Scientist: The target is a surface-adhesin E family protein from Plesiomonas: MSVFTLLTLMVSISAQAAEETWKPLGSTADGQVYVDTMTATTDDQGITHAQVRLDYVSPTEIGTLLLVGQQSQVRLDCAQKQSATDRISVTQQDGKRFIMASYEAAPFEQIPAGSANALLMSELCSRAM

The starting antibody Fv, with its heavy (H:) and light (L:) chains each numbered sequentially, is: VH: QVQLVQSGAEVKKPGASVKVSCKASGYTSEDTSRNWMRQAPGQGLEWMGWILNVDANKTYADKFQGRVTFTLDTSISTAYMELSRLRSDDTAVYYCARMVNVSADDSGYWGQGTLVTVSS VL: DVVMTQSPLSLPVTLGQPASISCRSSQSLQNFGEFSELHWYLQKPGQSPQLLIYLISTRASGVPDRFSGSGSGTDFTLKISRVEAEDVGVYYCMQYNLAFATFGQGTKLEIK

Predicted complex (target, then binder):
Amino acid sequence: MSVFTLLTLMVSISAQAAEETWKPLGSTADGQVYVDTMTATTDDQGITHAQVRLDYVSPTEIGTLLLVGQQSQVRLDCAQKQSATDRISVTQQDGKRFIMASYEAAPFEQIPAGSANALLMSELCSRAM
Amino acid sequence: QVQLVQSGAEVKKPGASVKVSCKASGYTSEDTSRNWMRQAPGQGLEWMGWILNVDANKTYADKFQGRVTFTLDTSISTAYMELSRLRSDDTAVYYCARMVNVSADDSGYWGQGTLVTVSS
Amino acid sequence: DVVMTQSPLSLPVTLGQPASISCRSSQSLQNFGEFSELHWYLQKPGQSPQLLIYLISTRASGVPDRFSGSGSGTDFTLKISRVEAEDVGVYYCMQYNLAFATFGQGTKLEIK
């Protein structure tokens, strides 16, 4: 058995696993929205935890930063139709990421219509039912 | 507990520069990001900008662009703000603070303030 | 840039009575995609400002429950259910997004 055969199988498995991590949810005025289905969980309080990615329509200049997207750690209360965002990280044009906001227990808020969290609720709360 | 300790008061002439330090104690280096603010005597708070520890990414308020420089020395948990070409209306107390959005439990602490007086 | 406007700028209050401070932004502070946040600070006489309320309505550690925050969009309110002598100082609202922060002008609360 050749080394090439083993390498080919490993590459195929890795590509398939990476592709299934981020599920597209649609777009908002700000860009394209994705959820990480591999890490989404619902705790014993019925609160769903997920990571949401927003890829901006175009690079956004903010001071000395040139940002292309963001990723958020979100908690959903499907029963109350509310969300809380505990952490936001941003992605620079060169691919580097850093944390812009981090809260240990952000308050739940109503989810605005047309927002990325509205798309997230439609995806994860319908599945929890 | 995290404390932000700033350098002492300074008296400067117009046209000079000032460099204010802001050192964190009892604090891990993961969060060396800093907001900088100032408050002229009898006036409200004014935001000057922030600096993040990641690649020293920074944003300056438009009013200070070209005159202010933020730097970090992460090895000693210290941030610096340098303001050049000082004018008399730069007389103020200068504050550093942690970013609220990094850790809410500890993010309300500001440095004690550094009075910078600019006079002829 | 976002302009934050507080009212009133001077707020004399009888001890034990409620107080209310308004903060309005020149544009919506709805977050996600913009990273906009709304916080309240109190600067007591002779002190550095200290965080009072963050994310509109969450009290910072050690802040009494007589303080509450509310609002959405462009209109935000800080309420004190019963003013105590230790509440004297200047109250600032502050918005933050990824690029910048902006303070309101401040509201000076005094016991009359």

Colleague: Nothing here is measured in a lab; structures and outcomes alike are computed predictions.

Scientist: Tell me if changing H: asparagine 57 to leucine and H: valine 102 to tyrosine compromises binding.

Colleague: No, predicted binding is intact. H:Leu57 keeps the contact with target Leu65 and adds target Phe98, but H:Val54 loses its own Phe98 contact. H:Tyr102, like the valine, only grazes the target. The starting design remains the template, the best so far and the base for further edits.

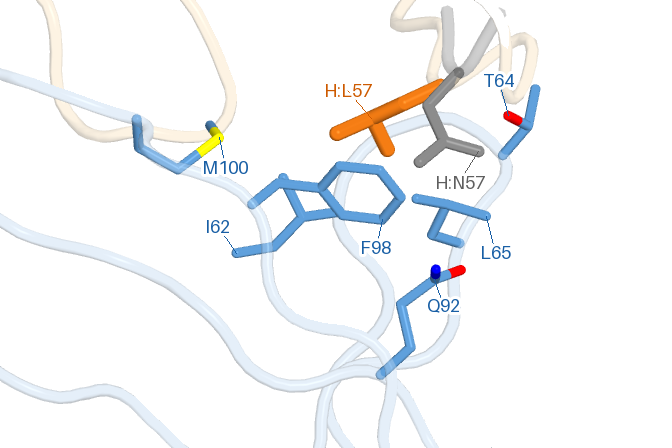
H: asparagine 57 to leucine near target Leu65 and Phe98, with the old side chain gray, the new one orange and target residues blue. In every panel, a dashed line is a polar contact in that particular model; the text follows the consensus of the predictions, so the two can differ.

Scientist: After H: aspartate 55 to glutamine and L: histidine 39 to tryptophan, does the binder attach better?

Colleague: No, it is predicted to attach less well. H:Asp55 forms a salt bridge with target Lys96, which neutral glutamine cannot make, and L:His39 brushes target Tyr103. The variant has no reliable pose, so lost charge and added bulk are only possible causes.

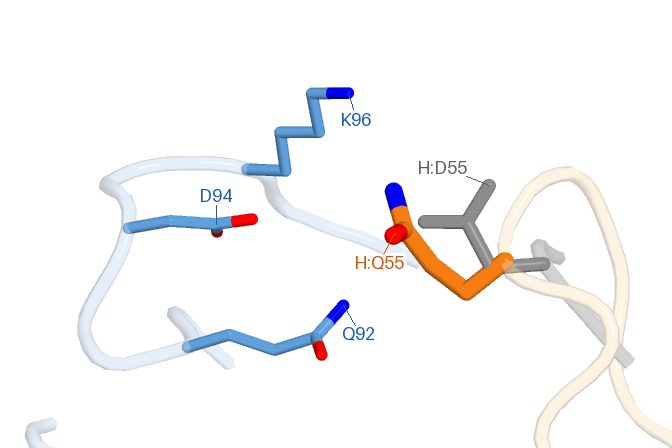
H: aspartate 55 to glutamine near target Asp94 and Lys96.

Scientist: Is binding better after H: valine 100 to asparagine, or not?

Colleague: Better, yes, in the prediction, and this becomes the template. Valine only skims target Tyr103. Asparagine hydrogen-bonds to the backbone of target Met100, rests on Ala101 and pairs backbone to backbone with Ser102. The pose shifts, and H:Val102 gains backbone bonds to target Ser102 and Glu104. A polar side chain seems to help align this loop with the target's strand.

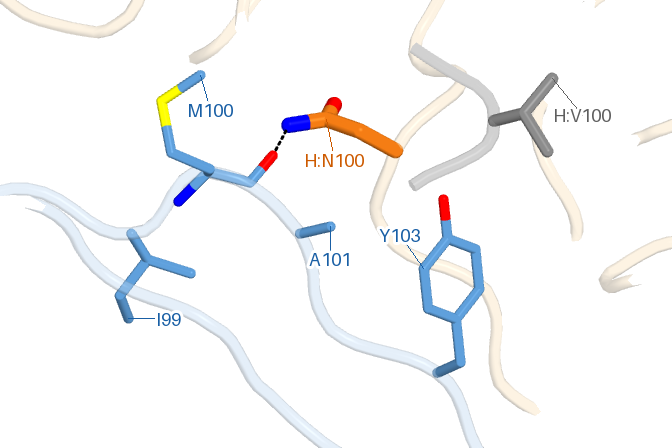
H: valine 100 to asparagine near target Met100, Ala101 and Tyr103.

Scientist: Does the variant with H: asparagine 101 to proline and L: histidine 39 to phenylalanine gain or lose affinity?

Colleague: It loses a great deal of predicted affinity. H:Pro101 touches target Ala101 but cannot donate a hydrogen bond, and the asparagine's bond to the target Ser102 backbone disappears. L:Phe39 loses the histidine's packing on target Tyr103, and the pose shifts. Either edit could be responsible.

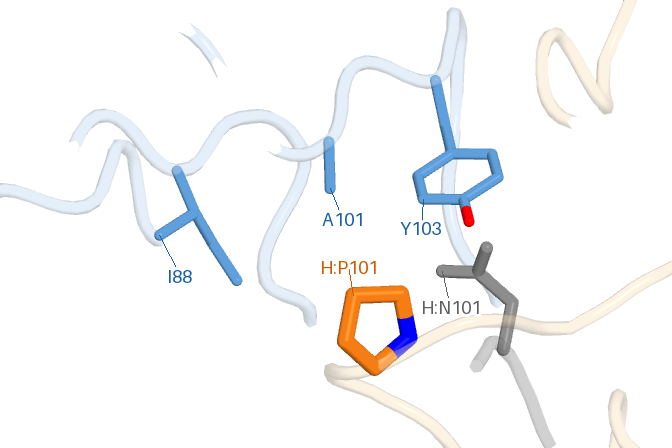
H: asparagine 101 to proline near target Ala101 and Tyr103, with the old binder laid onto the new pose.

Scientist: With L: tyrosine 54 to phenylalanine and L: isoleucine 56 to threonine, does binding match, exceed or fall short of the template's?

Colleague: Modelled binding falls short. L:Phe54 still lies against target Tyr103, but lacks the hydroxyl that bonds to the target Glu104 backbone. L:Thr56 gives up only a faint contact with target Glu109, so the hydroxyl is the likelier cause, though it isn't tested alone.

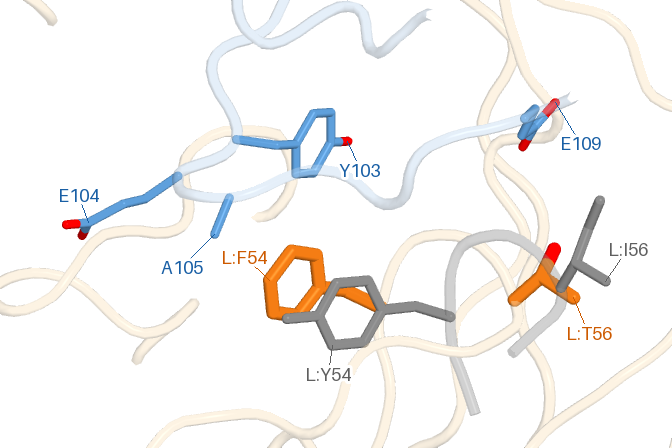
L: tyrosine 54 to phenylalanine and L: isoleucine 56 to threonine near target Tyr103, Glu104 and Glu109.

Scientist: Do L: glutamine 30 to leucine and L: phenylalanine 35 to leucine compromise binding?

Colleague: No, computed binding holds, and the template stays. L:Leu30 remains peripheral, near target Pro112. L:Leu35 loses target Thr85 but still covers Ile88 and Tyr103, suggesting that a smaller hydrophobic group suffices there.

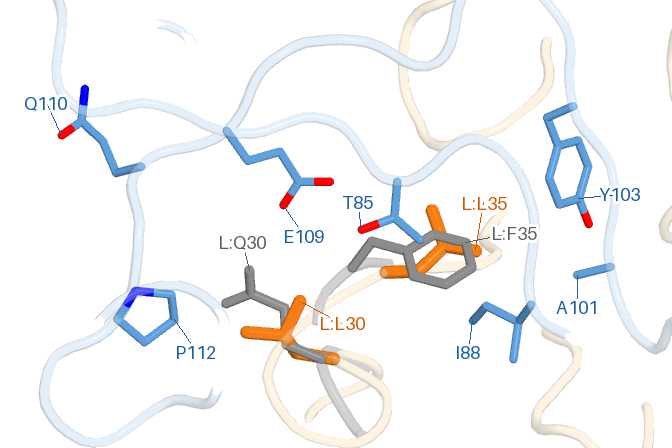
L: phenylalanine 35 to leucine and L: glutamine 30 to leucine near target Ile88, Tyr103 and Pro112.

Scientist: Does the binder attach better after L: glutamate 34 to threonine and L: isoleucine 56 to valine?

Colleague: No, it is predicted to attach about as before, so neither edit is kept. The shorter L:Thr34 loses the hydrogen bond to target Asn117, and L:Val56 no longer grazes target Glu109. New packing of L:Leu98 on target Ile88 may compensate.

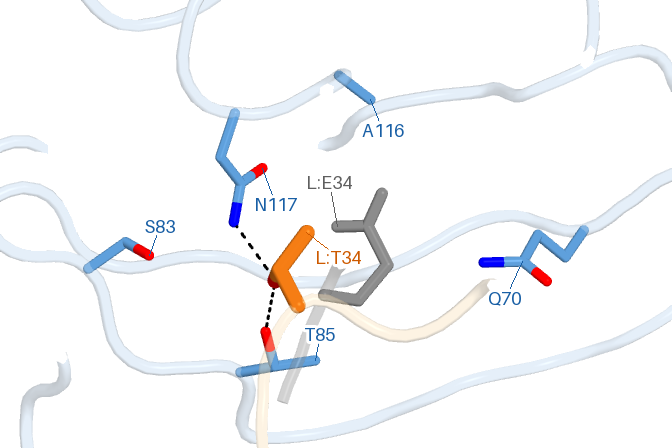
L: glutamate 34 to threonine near target Thr85 and Asn117.

Scientist: Is binding better after L: leucine 55 to tyrosine and L: phenylalanine 100 to leucine?

Colleague: No, it is predicted to be far worse. In the template, L:Leu55 sits against target Tyr103, Ala106 and Pro107, and L:Phe100 against target Ile62 and Gly63. Tyrosine may be too bulky for the first site, but the variant's pose is too uncertain to tell.

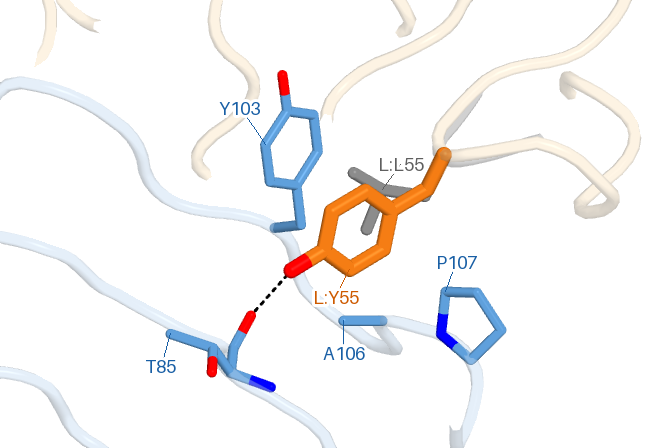
L: leucine 55 to tyrosine near target Tyr103, Ala106 and Pro107.

Scientist: Explain whether L: threonine 58 to phenylalanine gains or loses affinity.

Colleague: It loses predicted affinity heavily. Threonine lightly touches target Ala105 and Pro107. The ring packs against Pro107, but L:Ser36 loses its hydrogen bonds to target Glu109, and L:Tyr54 its bond to target Glu104. Accommodating the bulk apparently disturbs nearby polar contacts.

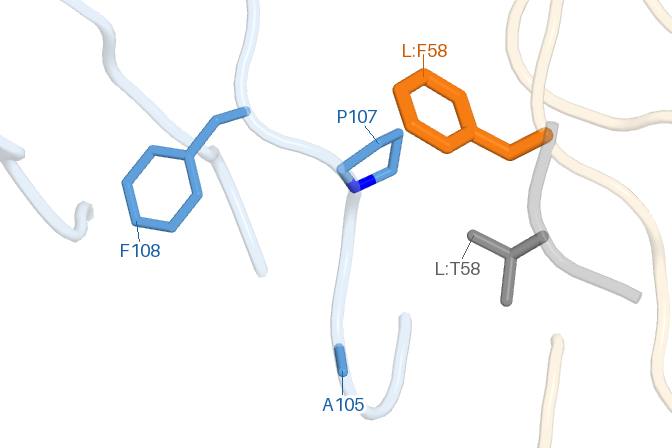
L: threonine 58 to phenylalanine near target Ala105 and Pro107.

Scientist: With H: asparagine 100 to aspartate and L: glutamate 37 to aspartate, does binding match, exceed or fall short of the template's?

Colleague: It falls short in the prediction. H:Asp100 keeps its backbone pairing with target Ser102 but loses the Met100 bond and Ala101 packing. L:Asp37 still bonds to target Tyr103 but no longer packs against it. Aspartate lacks asparagine's donor group and glutamate's reach, and either could matter.

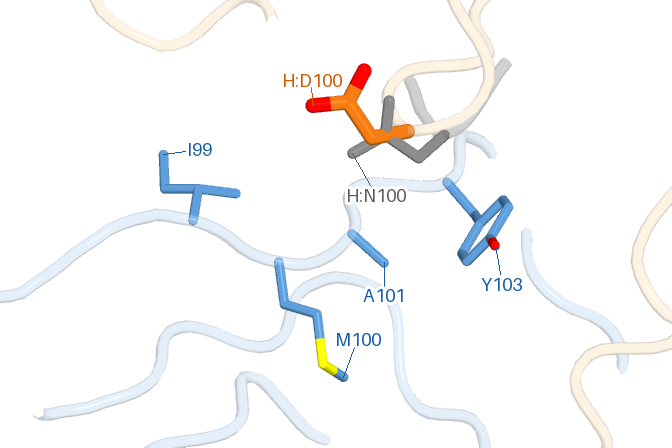
H: asparagine 100 to aspartate near target Met100 and Ala101.

Scientist: Tell me if H: aspartate 55 to methionine with L: phenylalanine 100 to leucine compromises binding.

Colleague: Yes, predicted binding is badly compromised. The antibody sits differently, with H:Met55 against target Leu54, Gln70 and Ala116, whereas the aspartate lies near target Lys96. L:Leu100 loses the ring's contacts with target Ile62 and Gly63. With the whole pose changed, neither edit can be singled out.

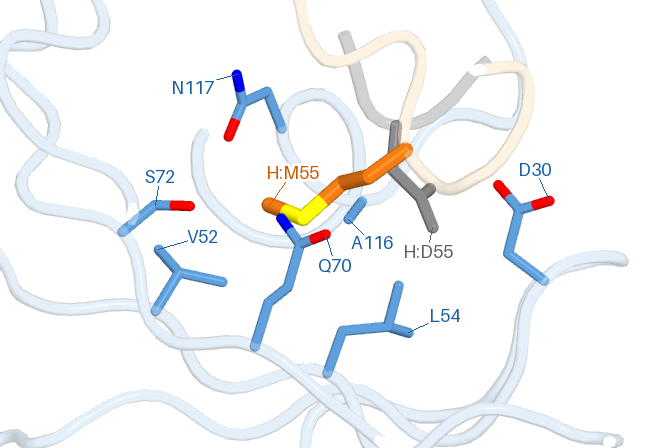
H: aspartate 55 to methionine near target Asp30, Leu54, Gln70 and Ala116, with the old binder laid onto the new pose.

Scientist: After L: glutamate 34 to asparagine and L: phenylalanine 100 to histidine, does it attach better?

Colleague: No, modelled attachment is about as before, and the template stands. L:Asn34 loses the hydrogen bond to target Asn117, and L:His100 the packing on target Ile62 and Gly63. Both contacts therefore look dispensable.

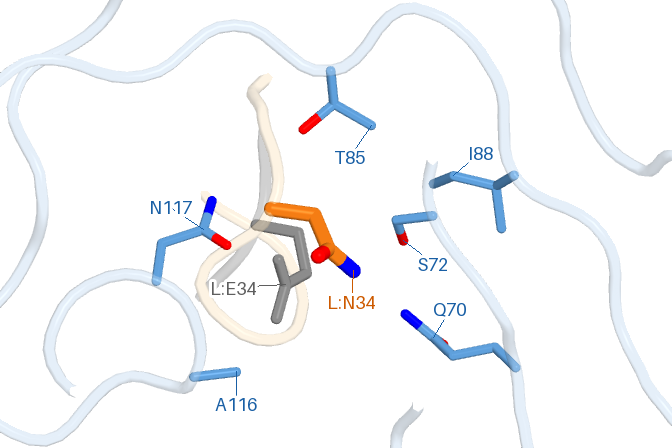
L: glutamate 34 to asparagine near target Ala116 and Asn117.

Scientist: Is binding better after L: threonine 58 to phenylalanine and L: phenylalanine 100 to glutamine, or not?

Colleague: Not better; it is computed to be far worse. L:Phe58 again presses on target Pro107, L:Gln100 makes no lasting contact, and H:Asn100 loses target Ala101. Since L:Phe58 alone is so costly, it could account for this round.

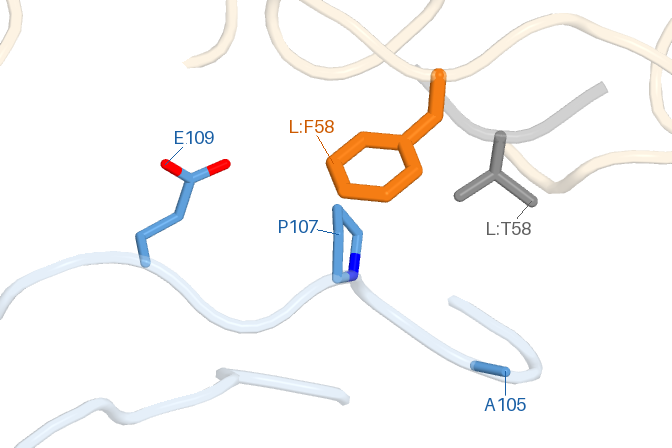
L: threonine 58 to phenylalanine near target Ala105, Pro107 and Glu109.

Scientist: Does the variant with L: glycine 33 to asparagine and L: glutamate 37 to glutamine gain or lose affinity?

Colleague: It gains a great deal of predicted affinity and becomes the template. Glycine only skirts target Pro112 and Ser115, whereas L:Asn33 packs against target Ile88. L:Gln37 keeps both the hydrogen bond and the packing with target Tyr103, without the charge. Nearby, L:Gln30 gains a bond to the target Gln110 backbone and L:Glu34 meets target Ser115. The loop seems better seated, though the credit can't be divided.

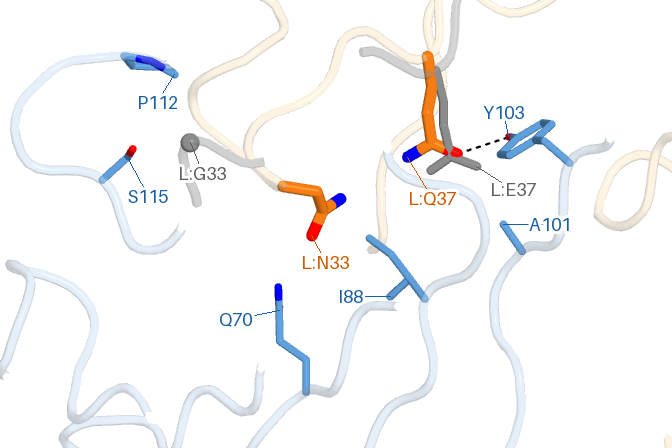
L: glutamate 37 to glutamine and L: glycine 33 to asparagine near target Gln70, Ile88 and Tyr103.

Scientist: With H: lysine 58 to leucine and L: threonine 58 to phenylalanine, does binding match, exceed or fall short of this template's?

Colleague: Predicted binding falls far short. H:Leu58 preserves the backbone bonds to target Thr64 and adds packing. L:Phe58 trades the threonine's bond to the target Ala105 backbone for packing along that loop, while L:Tyr54 loses target Tyr103 and its Glu104 bond. This resembles the disruption from L:Phe58 alone.

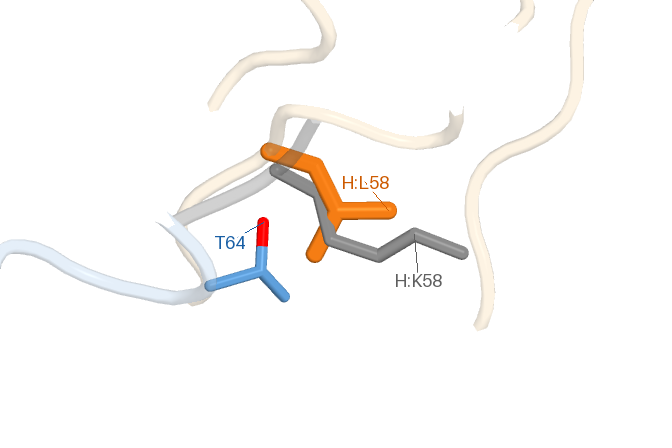
H: lysine 58 to leucine beside target Thr64.

Scientist: Do H: asparagine 57 to proline and L: glutamine 30 to leucine compromise binding?

Colleague: They don't; they strengthen predicted binding, and both are kept. H:Pro57 retains target Leu65 and adds Phe98. L:Leu30 stays on target Pro112 but loses the Gln110 bond, while L:Asn33 gains a bond to target Gln70. H:Leu57 reaches the same two residues in an earlier paired edit without a gain, so proline's rigidity may matter, but neither edit is isolated.

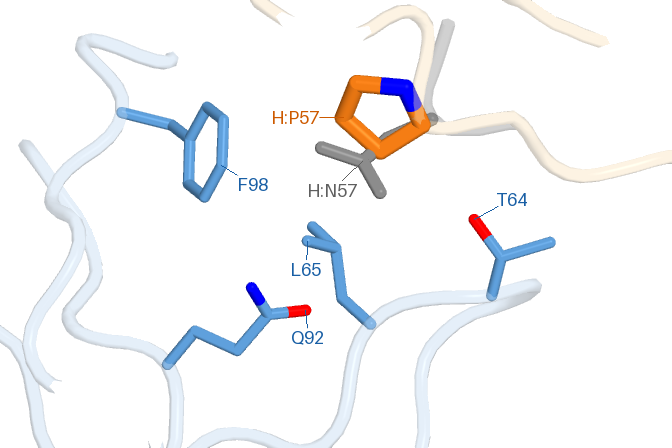
H: asparagine 57 to proline near target Leu65 and Phe98.

Scientist: Which design ranks best overall?

Colleague: The one carrying H:Pro57, H:Asn100, L:Leu30, L:Asn33 and L:Gln37. It has a confidently modelled interface and is predicted to bind far better than the start: VH: QVQLVQSGAEVKKPGASVKVSCKASGYTSEDTSRNWMRQAPGQGLEWMGWILNVDAPKTYADKFQGRVTFTLDTSISTAYMELSRLRSDDTAVYYCARMNNVSADDSGYWGQGTLVTVSS VL: DVVMTQSPLSLPVTLGQPASISCRSSQSLLNFNEFSQLHWYLQKPGQSPQLLIYLISTRASGVPDRFSGSGSGTDFTLKISRVEAEDVGVYYCMQYNLAFATFGQGTKLEIK

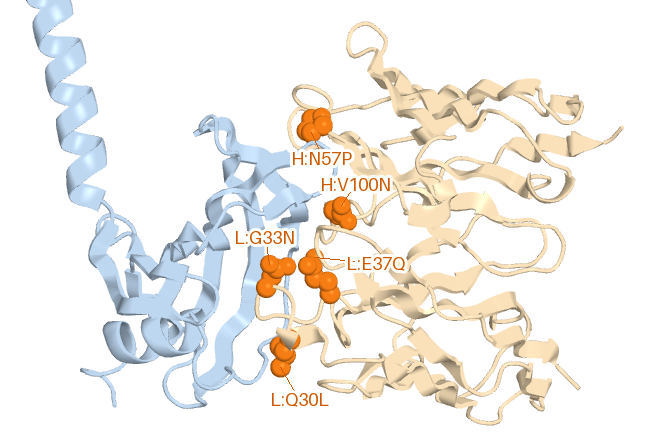
The whole final complex, with the target pale blue, the binder pale orange and side chains that differ from the start as orange spheres.

Scientist: What does this target want from a binder?

Colleague: The predictions favor hydrogen bonds to its backbone from Met100 to Ala105. H:Asn100, the only gain traced to a single edit, pairs with that stretch alongside H:Val102, and the hydroxyl-bearing L:Tyr54, L:Thr58 and L:Tyr96 add further bonds. Target Tyr103 is best surrounded by hydrophobic L:Phe35 and L:Leu55, the ring of L:His39 and the neutral amide of L:Gln37.

On the flanks, they favor nonpolar H:Trp50, H:Leu52 and H:Pro57 over target Ile62, Leu65, Phe98 and Met100, acidic H:Asp55 beside target Lys96, and the small amide of L:Asn33 at target Gln70 and Ile88.

The clearest thing to avoid is a bulky ring in place of L:Thr58. Paired edits also argue, less firmly, against removing the L:Tyr54 hydroxyl or the H:Asp55 charge, enlarging L:His39 or L:Leu55, making H:Asn100 acidic, or replacing H:Asn101 with proline.